The target is a DUF3237 family protein from Nitrososphaerota.

Target sequence: MGLGEKLFEEAGKITAFKVIKVHPFEGTTTEVTFRSDIRGIGRFPNGKNVASGTMTKYPHGIIDAAWQGTLTTEHGEEFMWWGHEKSGVLKDGKIRGLNIVTGFTNSENLSWMNKLIIVVELAASVYSDEFCATAYEWSIAAG

Starting nanobody, numbered sequentially along the chain: EVQLVESGGGLVQAGGSLRLSCVASGITEMSNFMAWYRQPPGNERDWVATILGSFTNYADSVKGRFTVSRDNAKNTLYLQMNSLEPEDTATYYCWDYYFDIWGQGTLVTVSS

In silico complex, binder last:
Amino acid sequence: MGLGEKLFEEAGKITAFKVIKVHPFEGTTTEVTFRSDIRGIGRFPNGKNVASGTMTKYPHGIIDAAWQGTLTTEHGEEFMWWGHEKSGVLKDGKIRGLNIVTGFTNSENLSWMNKLIIVVELAASVYSDEFCATAYEWSIAAG
Amino acid sequence: EVQLVESGGGLVQAGGSLRLSCVASGITEMSNFMAWYRQPPGNERDWVATILGSFTNYADSVKGRFTVSRDNAKNTLYLQMNSLEPEDTATYYCWDYYFDIWGQGTLVTVSS
């Protein structure tokens, strides 16, 4: 049980942000939006993703974020998703973390996606508004 | 050892202009996410402006009068302050969001 098939690769860019709170111990909260391109692997579709969320950065470079978004496939199908991110700022300015994603679609062709638990490994930098990621299915079925 | 150093503060008459600078020392590069805050005498620190890459945001009280910018070649963040008012009197601080580094501050006094 653990990471299963690779589902997609993602390349994205922050498109807006707004600081809503700064506190030395409770962290700094921002509202953030991003866009990304999704390159599907296997049966996962290609598409474009638009998302918004709330990101809180704590002391020592710890980041929590809650995301919601819509993946629009190249065929116009929609997968609405929700995610929870835990990531960290490393001393060299790299940002590494995971976003755990579930979602929903009304598309019959993509209904298999309604059962997915998606683990998104993200890579970003404090020096850039761009990020990349690789996503995997978390297998909940016994072997 | 790692510091943000503000400069350019001073005494200026109302209606005047001032440009603040914030230079990183002891690090190779400021992060992409920088901000300016100010602390009026006897008050809390207030947010002034934020820059992330090319995106900027401003507090309503300074919008249209202040402009944040950066020069990556000089590792320097700027705050251009125009049409200054006595209410702008404060110690101004720069802040690096990702590294959690504050500068020591530079005092701006706007006289009527």

All structures and binding effects here are computed predictions, not measurements.

What do Y97F+Y98E do in the binder's CDR3? Result: predicted affinity decreases sharply. Y97 originally lies against the target's T28 and K57, with a backbone hydrogen bond to K57, while Y98 rests on the target's I95 and V126. The variant cannot be placed reliably. A carboxylate on that nonpolar patch is a plausible cause, though the two effects cannot be separated.

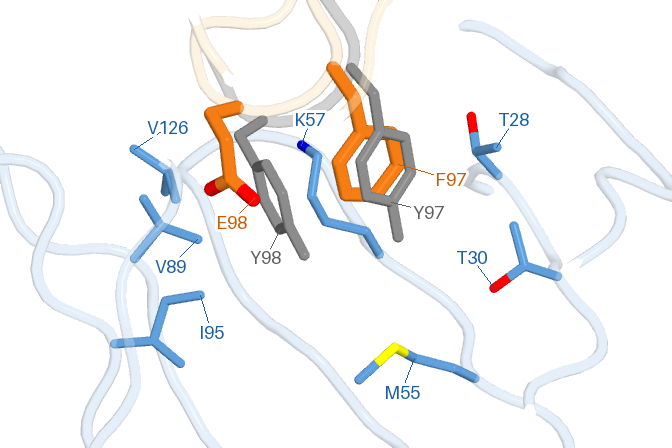
Y97F+Y98E laid onto the earlier pose near the target's K57, I95 and V126, with old side chains gray, new ones orange and target residues blue. The close-ups each come from a single predicted structure, whose polar contacts are dashed; the text follows the consensus of the predictions, so the two can differ.

What about a positive charge there, with a CDR2 mutation, in T50M+Y98R? Result: the pair is predicted to be strongly deleterious. T50 touches the target's F17 in the starting design, but the variant has no dependable binding mode. Arginine may suit the patch under Y98 poorly, or the longer methionine may crowd its surroundings.

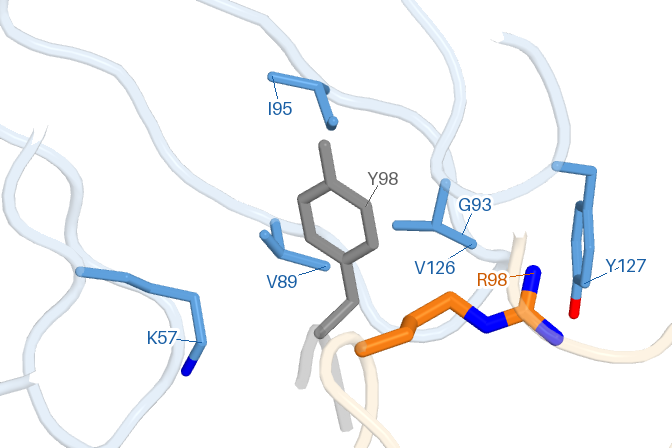
Y98R laid onto the earlier pose near the target's V89, I95 and V126.

How do S31T+L52F, in CDR1 and CDR2, compare with the start? Result: predicted affinity increases, and this becomes the running best. T31 keeps serine's contact with the target's V126. F52, like leucine, sits against the target's I14 and F17, and it also reaches D129, although the binder's F99 loses touch with V126 and Y127. The broader ring may cover this hydrophobic strand surface better, but either mutation could contribute.

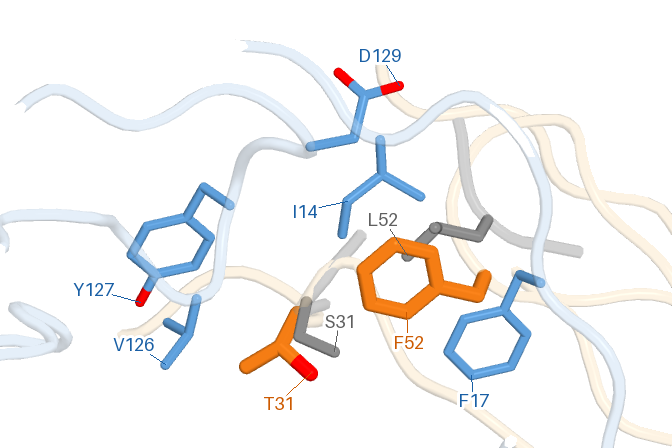
S31T+L52F with the target's I14, F17, V126 and D129.

What happens when aromatics in CDR1 and CDR3 turn polar, in F33D+Y98T? Result: this is expected to hurt badly. In the running best, F33 meets the target's F17, and Y98 covers its V89, I95 and V126. No trustworthy pose emerges for the variant, probably because small polar side chains cannot replace that nonpolar packing.

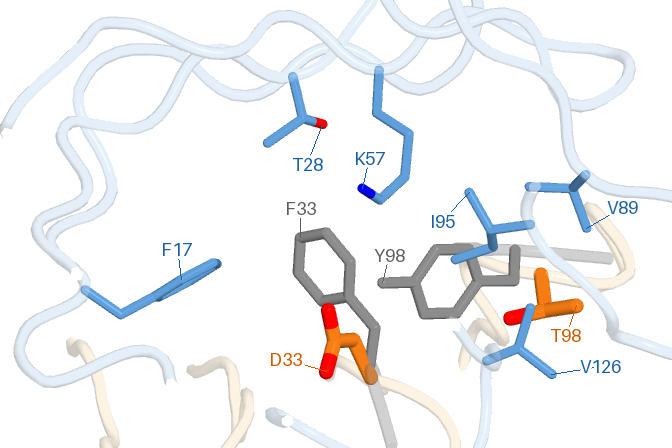
F33D+Y98T laid onto the earlier pose near the target's F17, V89, I95 and V126.

How does the binder respond to F52L+D100S, in CDR2 and CDR3? Result: predicted affinity falls steeply. The restored leucine still touches the target's I14 and F17 but misses D129. Serine trades aspartate's hydrogen bond to the target's H60 backbone for one to K57. Elsewhere, the binder's T50 gains contact with F17, Y98 gains a backbone hydrogen bond to K57, and F55 leaves A16. Losing a ring and a negative charge near lysine may both matter, but these mixed changes hardly explain so large a drop.

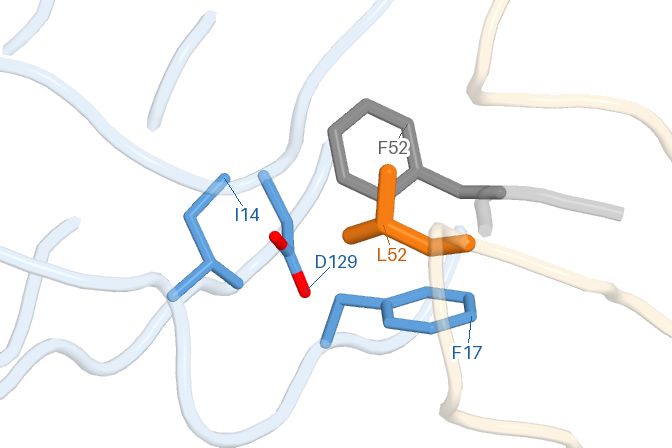
F52L with the target's I14, F17 and D129.

And if the same reversion comes with a different partner, as F52L+Y98D? Result: the combination is predicted to be highly deleterious. With no convincing complex to inspect, we can only infer that removing rings from both the target's I14/F17 surface and its V89/I95/V126 patch costs too much packing.

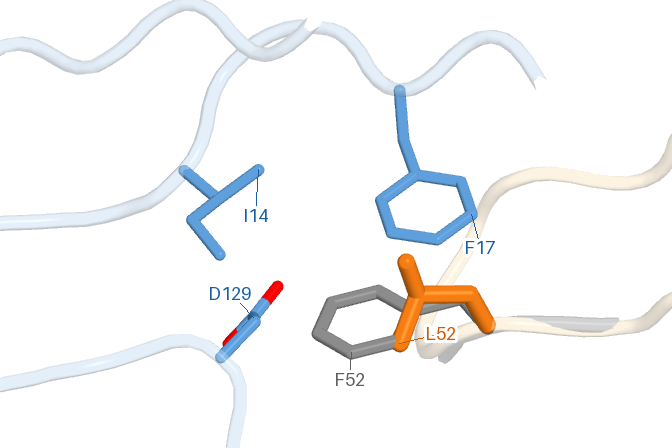
F52L laid onto the earlier pose near the target's I14, F17 and D129.

What comes of two leucines in CDR1, M30L+N32L? Result: predicted affinity decreases. Binder position 30 only grazes the target's Y127 with either side chain. L32 preserves asparagine's backbone-to-backbone hydrogen bond with the target's V126 and its contact with Y127, while adding S128 and D129. These contacts do not explain the decline.

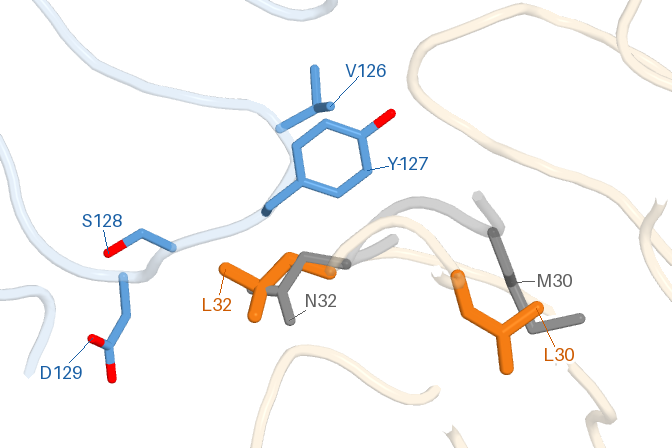
M30L+N32L with the target's V126, Y127, S128 and D129.

What does a larger ring in CDR1 do, with F33W alone? Result: it is predicted to be beneficial and joins the running best. Where phenylalanine touches only the target's F17, tryptophan also reaches T30, M55 and K57, and the binder's F99 regains V126. This gain belongs to one mutation, and the likely reason is that the indole spans more of the target's strand surface.

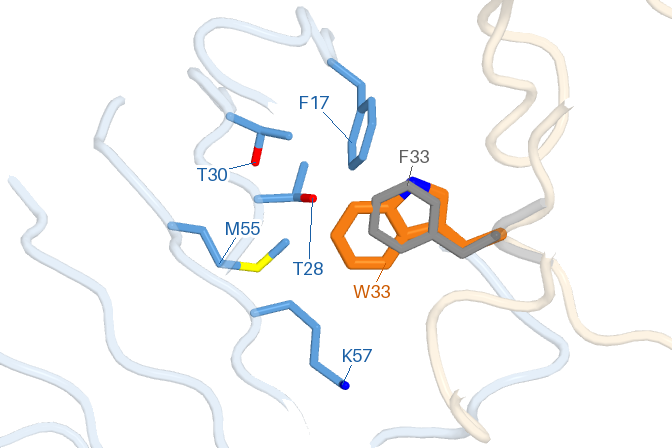
F33W with the target's F17, T30, M55 and K57.

Suppose CDR2 gains an aspartate and CDR3 loses one, in F52D+D100V? Result: predicted affinity drops greatly. In the running best, D100 forms a salt bridge with the target's K57 and a hydrogen bond to its H60 backbone, neither possible for a valine side chain. Aspartate at 52 would face the target's nonpolar I14 and F17, near the like-charged D129. Both are plausible costs, but the pose is too uncertain to tell.

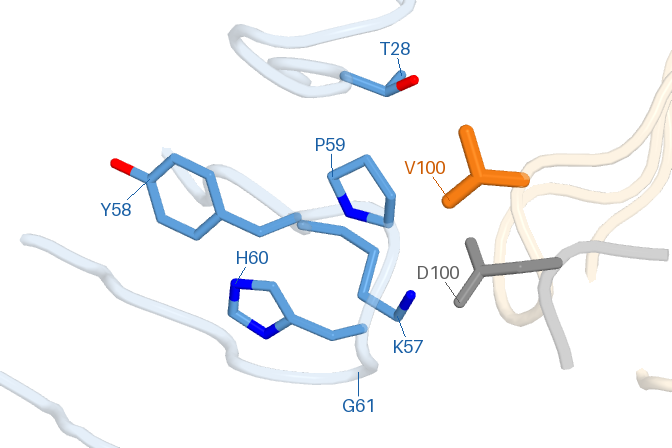
D100V with the target's K57, P59 and H60.

How does leucine at 32 fare alongside a CDR3 mutation, in N32L+Y97I? Result: the pair is expected to help, and both mutations are carried forward. L32 retains the backbone bond to the target's V126 and extends contact from Y127 and S128 to D129. I97 gives up the target's T28 but keeps the backbone bond to K57, which needs no ring. The binder's framework Y37 now hydrogen-bonds to the target's V22 backbone, and W95 also meets V22, suggesting a small reseating. Since N32L appeared in a losing pair earlier, it cannot take the credit alone.

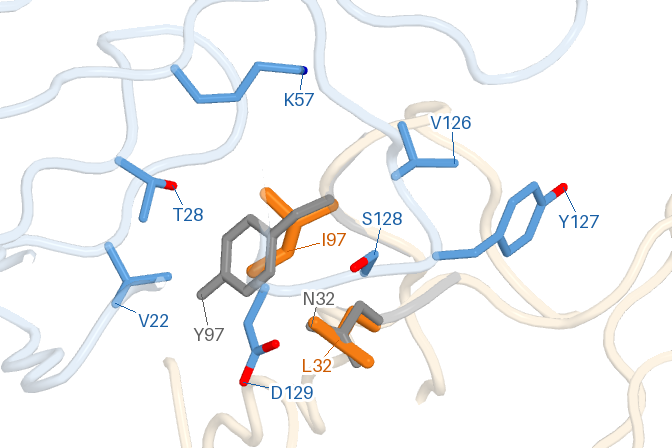
N32L+Y97I with the target's V22, T28, K57, V126 and D129.

What is the effect of F99S in CDR3? Result: it is predicted to be neutral, so the running best stands. Phenylalanine touches the target's V89 and G93, whereas serine makes no consistent contact. Apparently that packing contributes little.

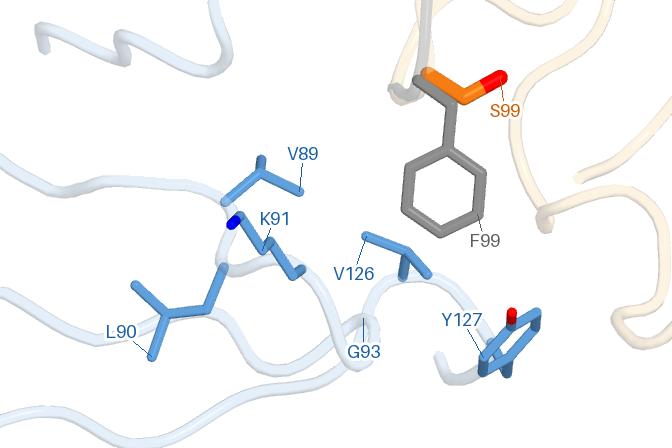
F99S with the target's V89 and G93.

How do T50V+F55A play out in CDR2? Result: predicted affinity is essentially unchanged, and neither is kept. Valine holds threonine's contact with the target's V19 and adds V22. Alanine only brushes F17, where phenylalanine covers the target's T15, A16 and F17, and the binder's N57 loses its hydrogen bond to the F17 backbone. A gain may offset a loss, or neither position may matter much.

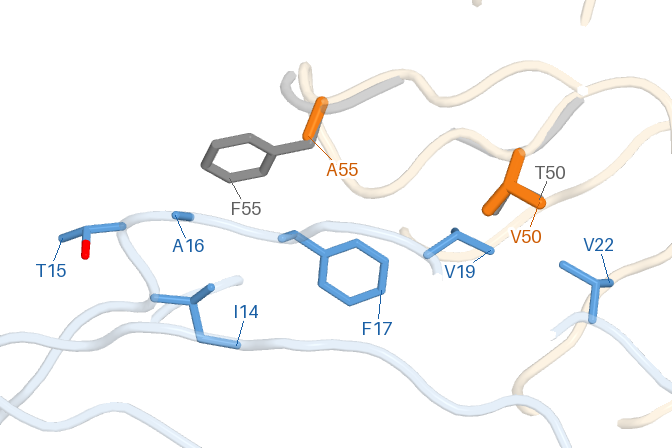
T50V+F55A with the target's T15, A16, F17, V19 and V22.

What does Y98D do by itself? Result: predicted affinity decreases. Aspartate keeps the target's V126 and gains a backbone hydrogen bond to K57, but loses V89 and I95. This isolates a cost at position 98 and fits the earlier glutamate, arginine and threonine variants: the patch seems to prefer a ring to a charged or small polar group. The binder still docks here, though both its background and the accompanying mutations differ from those trials.

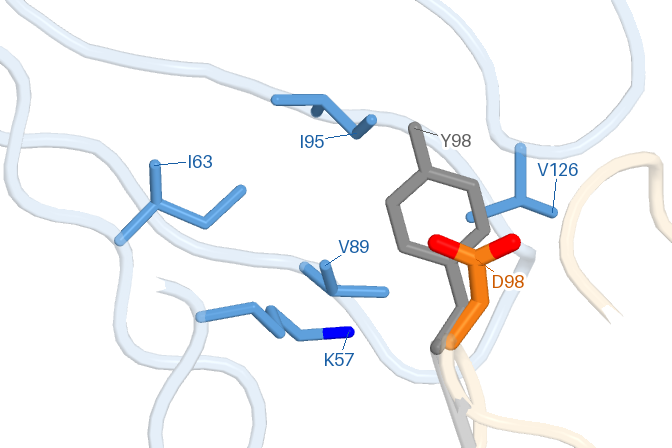
Y98D with the target's K57, V89, I95 and V126.

What follows from F55I+W95S, in CDR2 and CDR3? Result: the pair is expected neither to help nor to hurt, and is left behind. Isoleucine keeps the target's A16 and F17 but not T15. Serine abandons tryptophan's packing against the target's V22 and P24, and the binder's Y37 loses its bond to V22, while D100 gains contact with P59. Neither ring appears essential, despite the contacts lost.

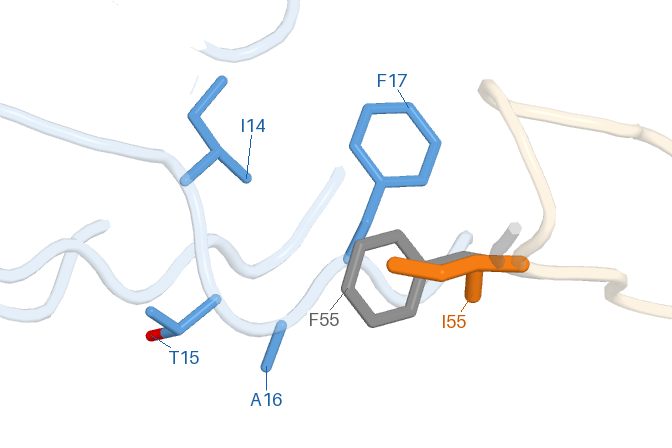
F55I with the target's T15, A16 and F17.

And the same isoleucine with another CDR3 mutation, F55I+F99Y? Result: this is predicted to be deleterious. I55 again loses the target's T15. Y99 keeps G93 and makes a hydrogen bond to the target's Y127, but leaves V89. Because F55I was tolerated with W95S, suspicion falls on the tyrosine, though it is not tested alone. Simple loss of V89 is an unlikely cause, since F99S loses it too; accommodating the hydroxyl may carry a cost.

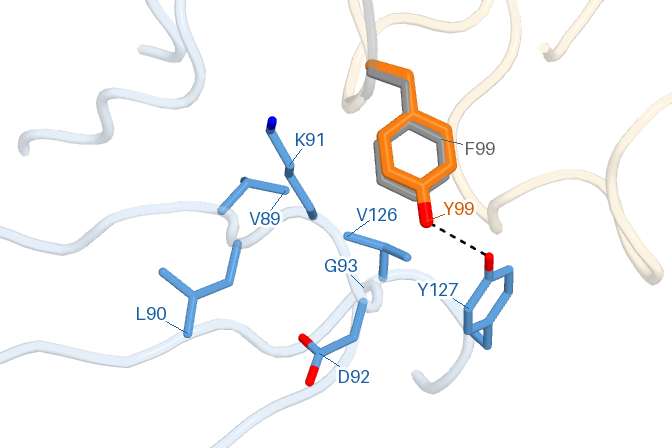
F99Y with the target's V89, G93 and Y127.

What about a larger side chain in CDR2 and a smaller one in CDR3, F55W+D100A? Result: predicted affinity declines. Tryptophan adds the target's I14 to T15, A16 and F17. Alanine touches the target's P59 but forfeits the K57 salt bridge and H60 hydrogen bond. The binder's Y98 gains a backbone bond to K57, yet Y37 loses its bond to V22, and N57 loses both its bond to F17 and its contact with K18. The extra packing may not repay these polar losses.

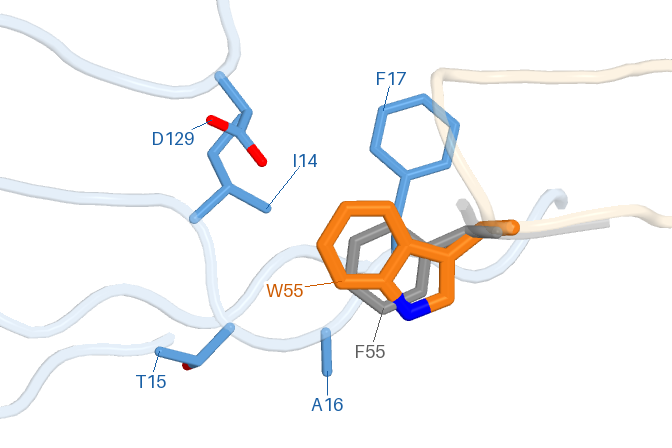
F55W with the target's I14, T15, A16 and F17.

The overall best design carries S31T+N32L+F33W+L52F+Y97I. Its predicted affinity is far above that of the start, and its interface is modelled with confidence.

Final sequence: EVQLVESGGGLVQAGGSLRLSCVASGITEMTLWMAWYRQPPGNERDWVATIFGSFTNYADSVKGRFTVSRDNAKNTLYLQMNSLEPEDTATYYCWDIYFDIWGQGTLVTVSS

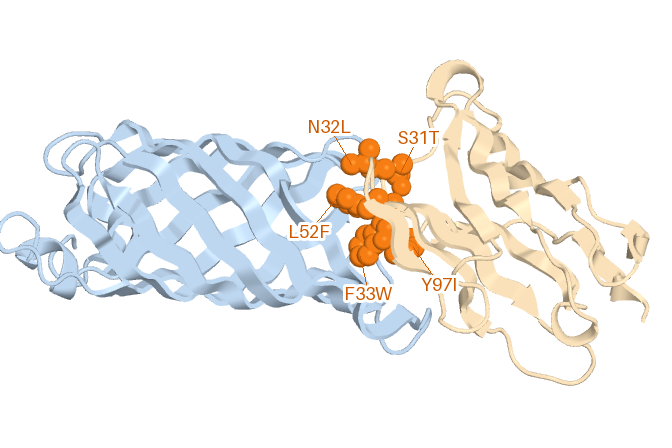
The final complex, with the target pale blue, the binder pale orange and side chains that differ from the start as orange spheres.

So what does this target want from a binder? The predictions favor aromatic side chains on its nonpolar surfaces. The clearest cases are W33, spanning the target's F17, T28, T30, M55 and K57, and Y98, covering its V89, I95 and V126. F52 against the target's I14 and F17 is also favored, although never tested alone. Aspartate at binder position 100 appears to suit the target's K57 and H60: every variant lacking it fares worse, always with a second mutation present. Binder positions 32 and 97 make backbone hydrogen bonds to the target's V126 and K57, and together accept aliphatic side chains.

Binder positions 55, 95 and 99 look more forgiving, each tolerating a smaller residue in at least one trial, while the larger ones tried at 55 and 99 come in losing pairs. The predictions argue against charged or small polar residues at 98 and, less directly, against aspartate at 33 or 52 and against giving up the negative charge at 100.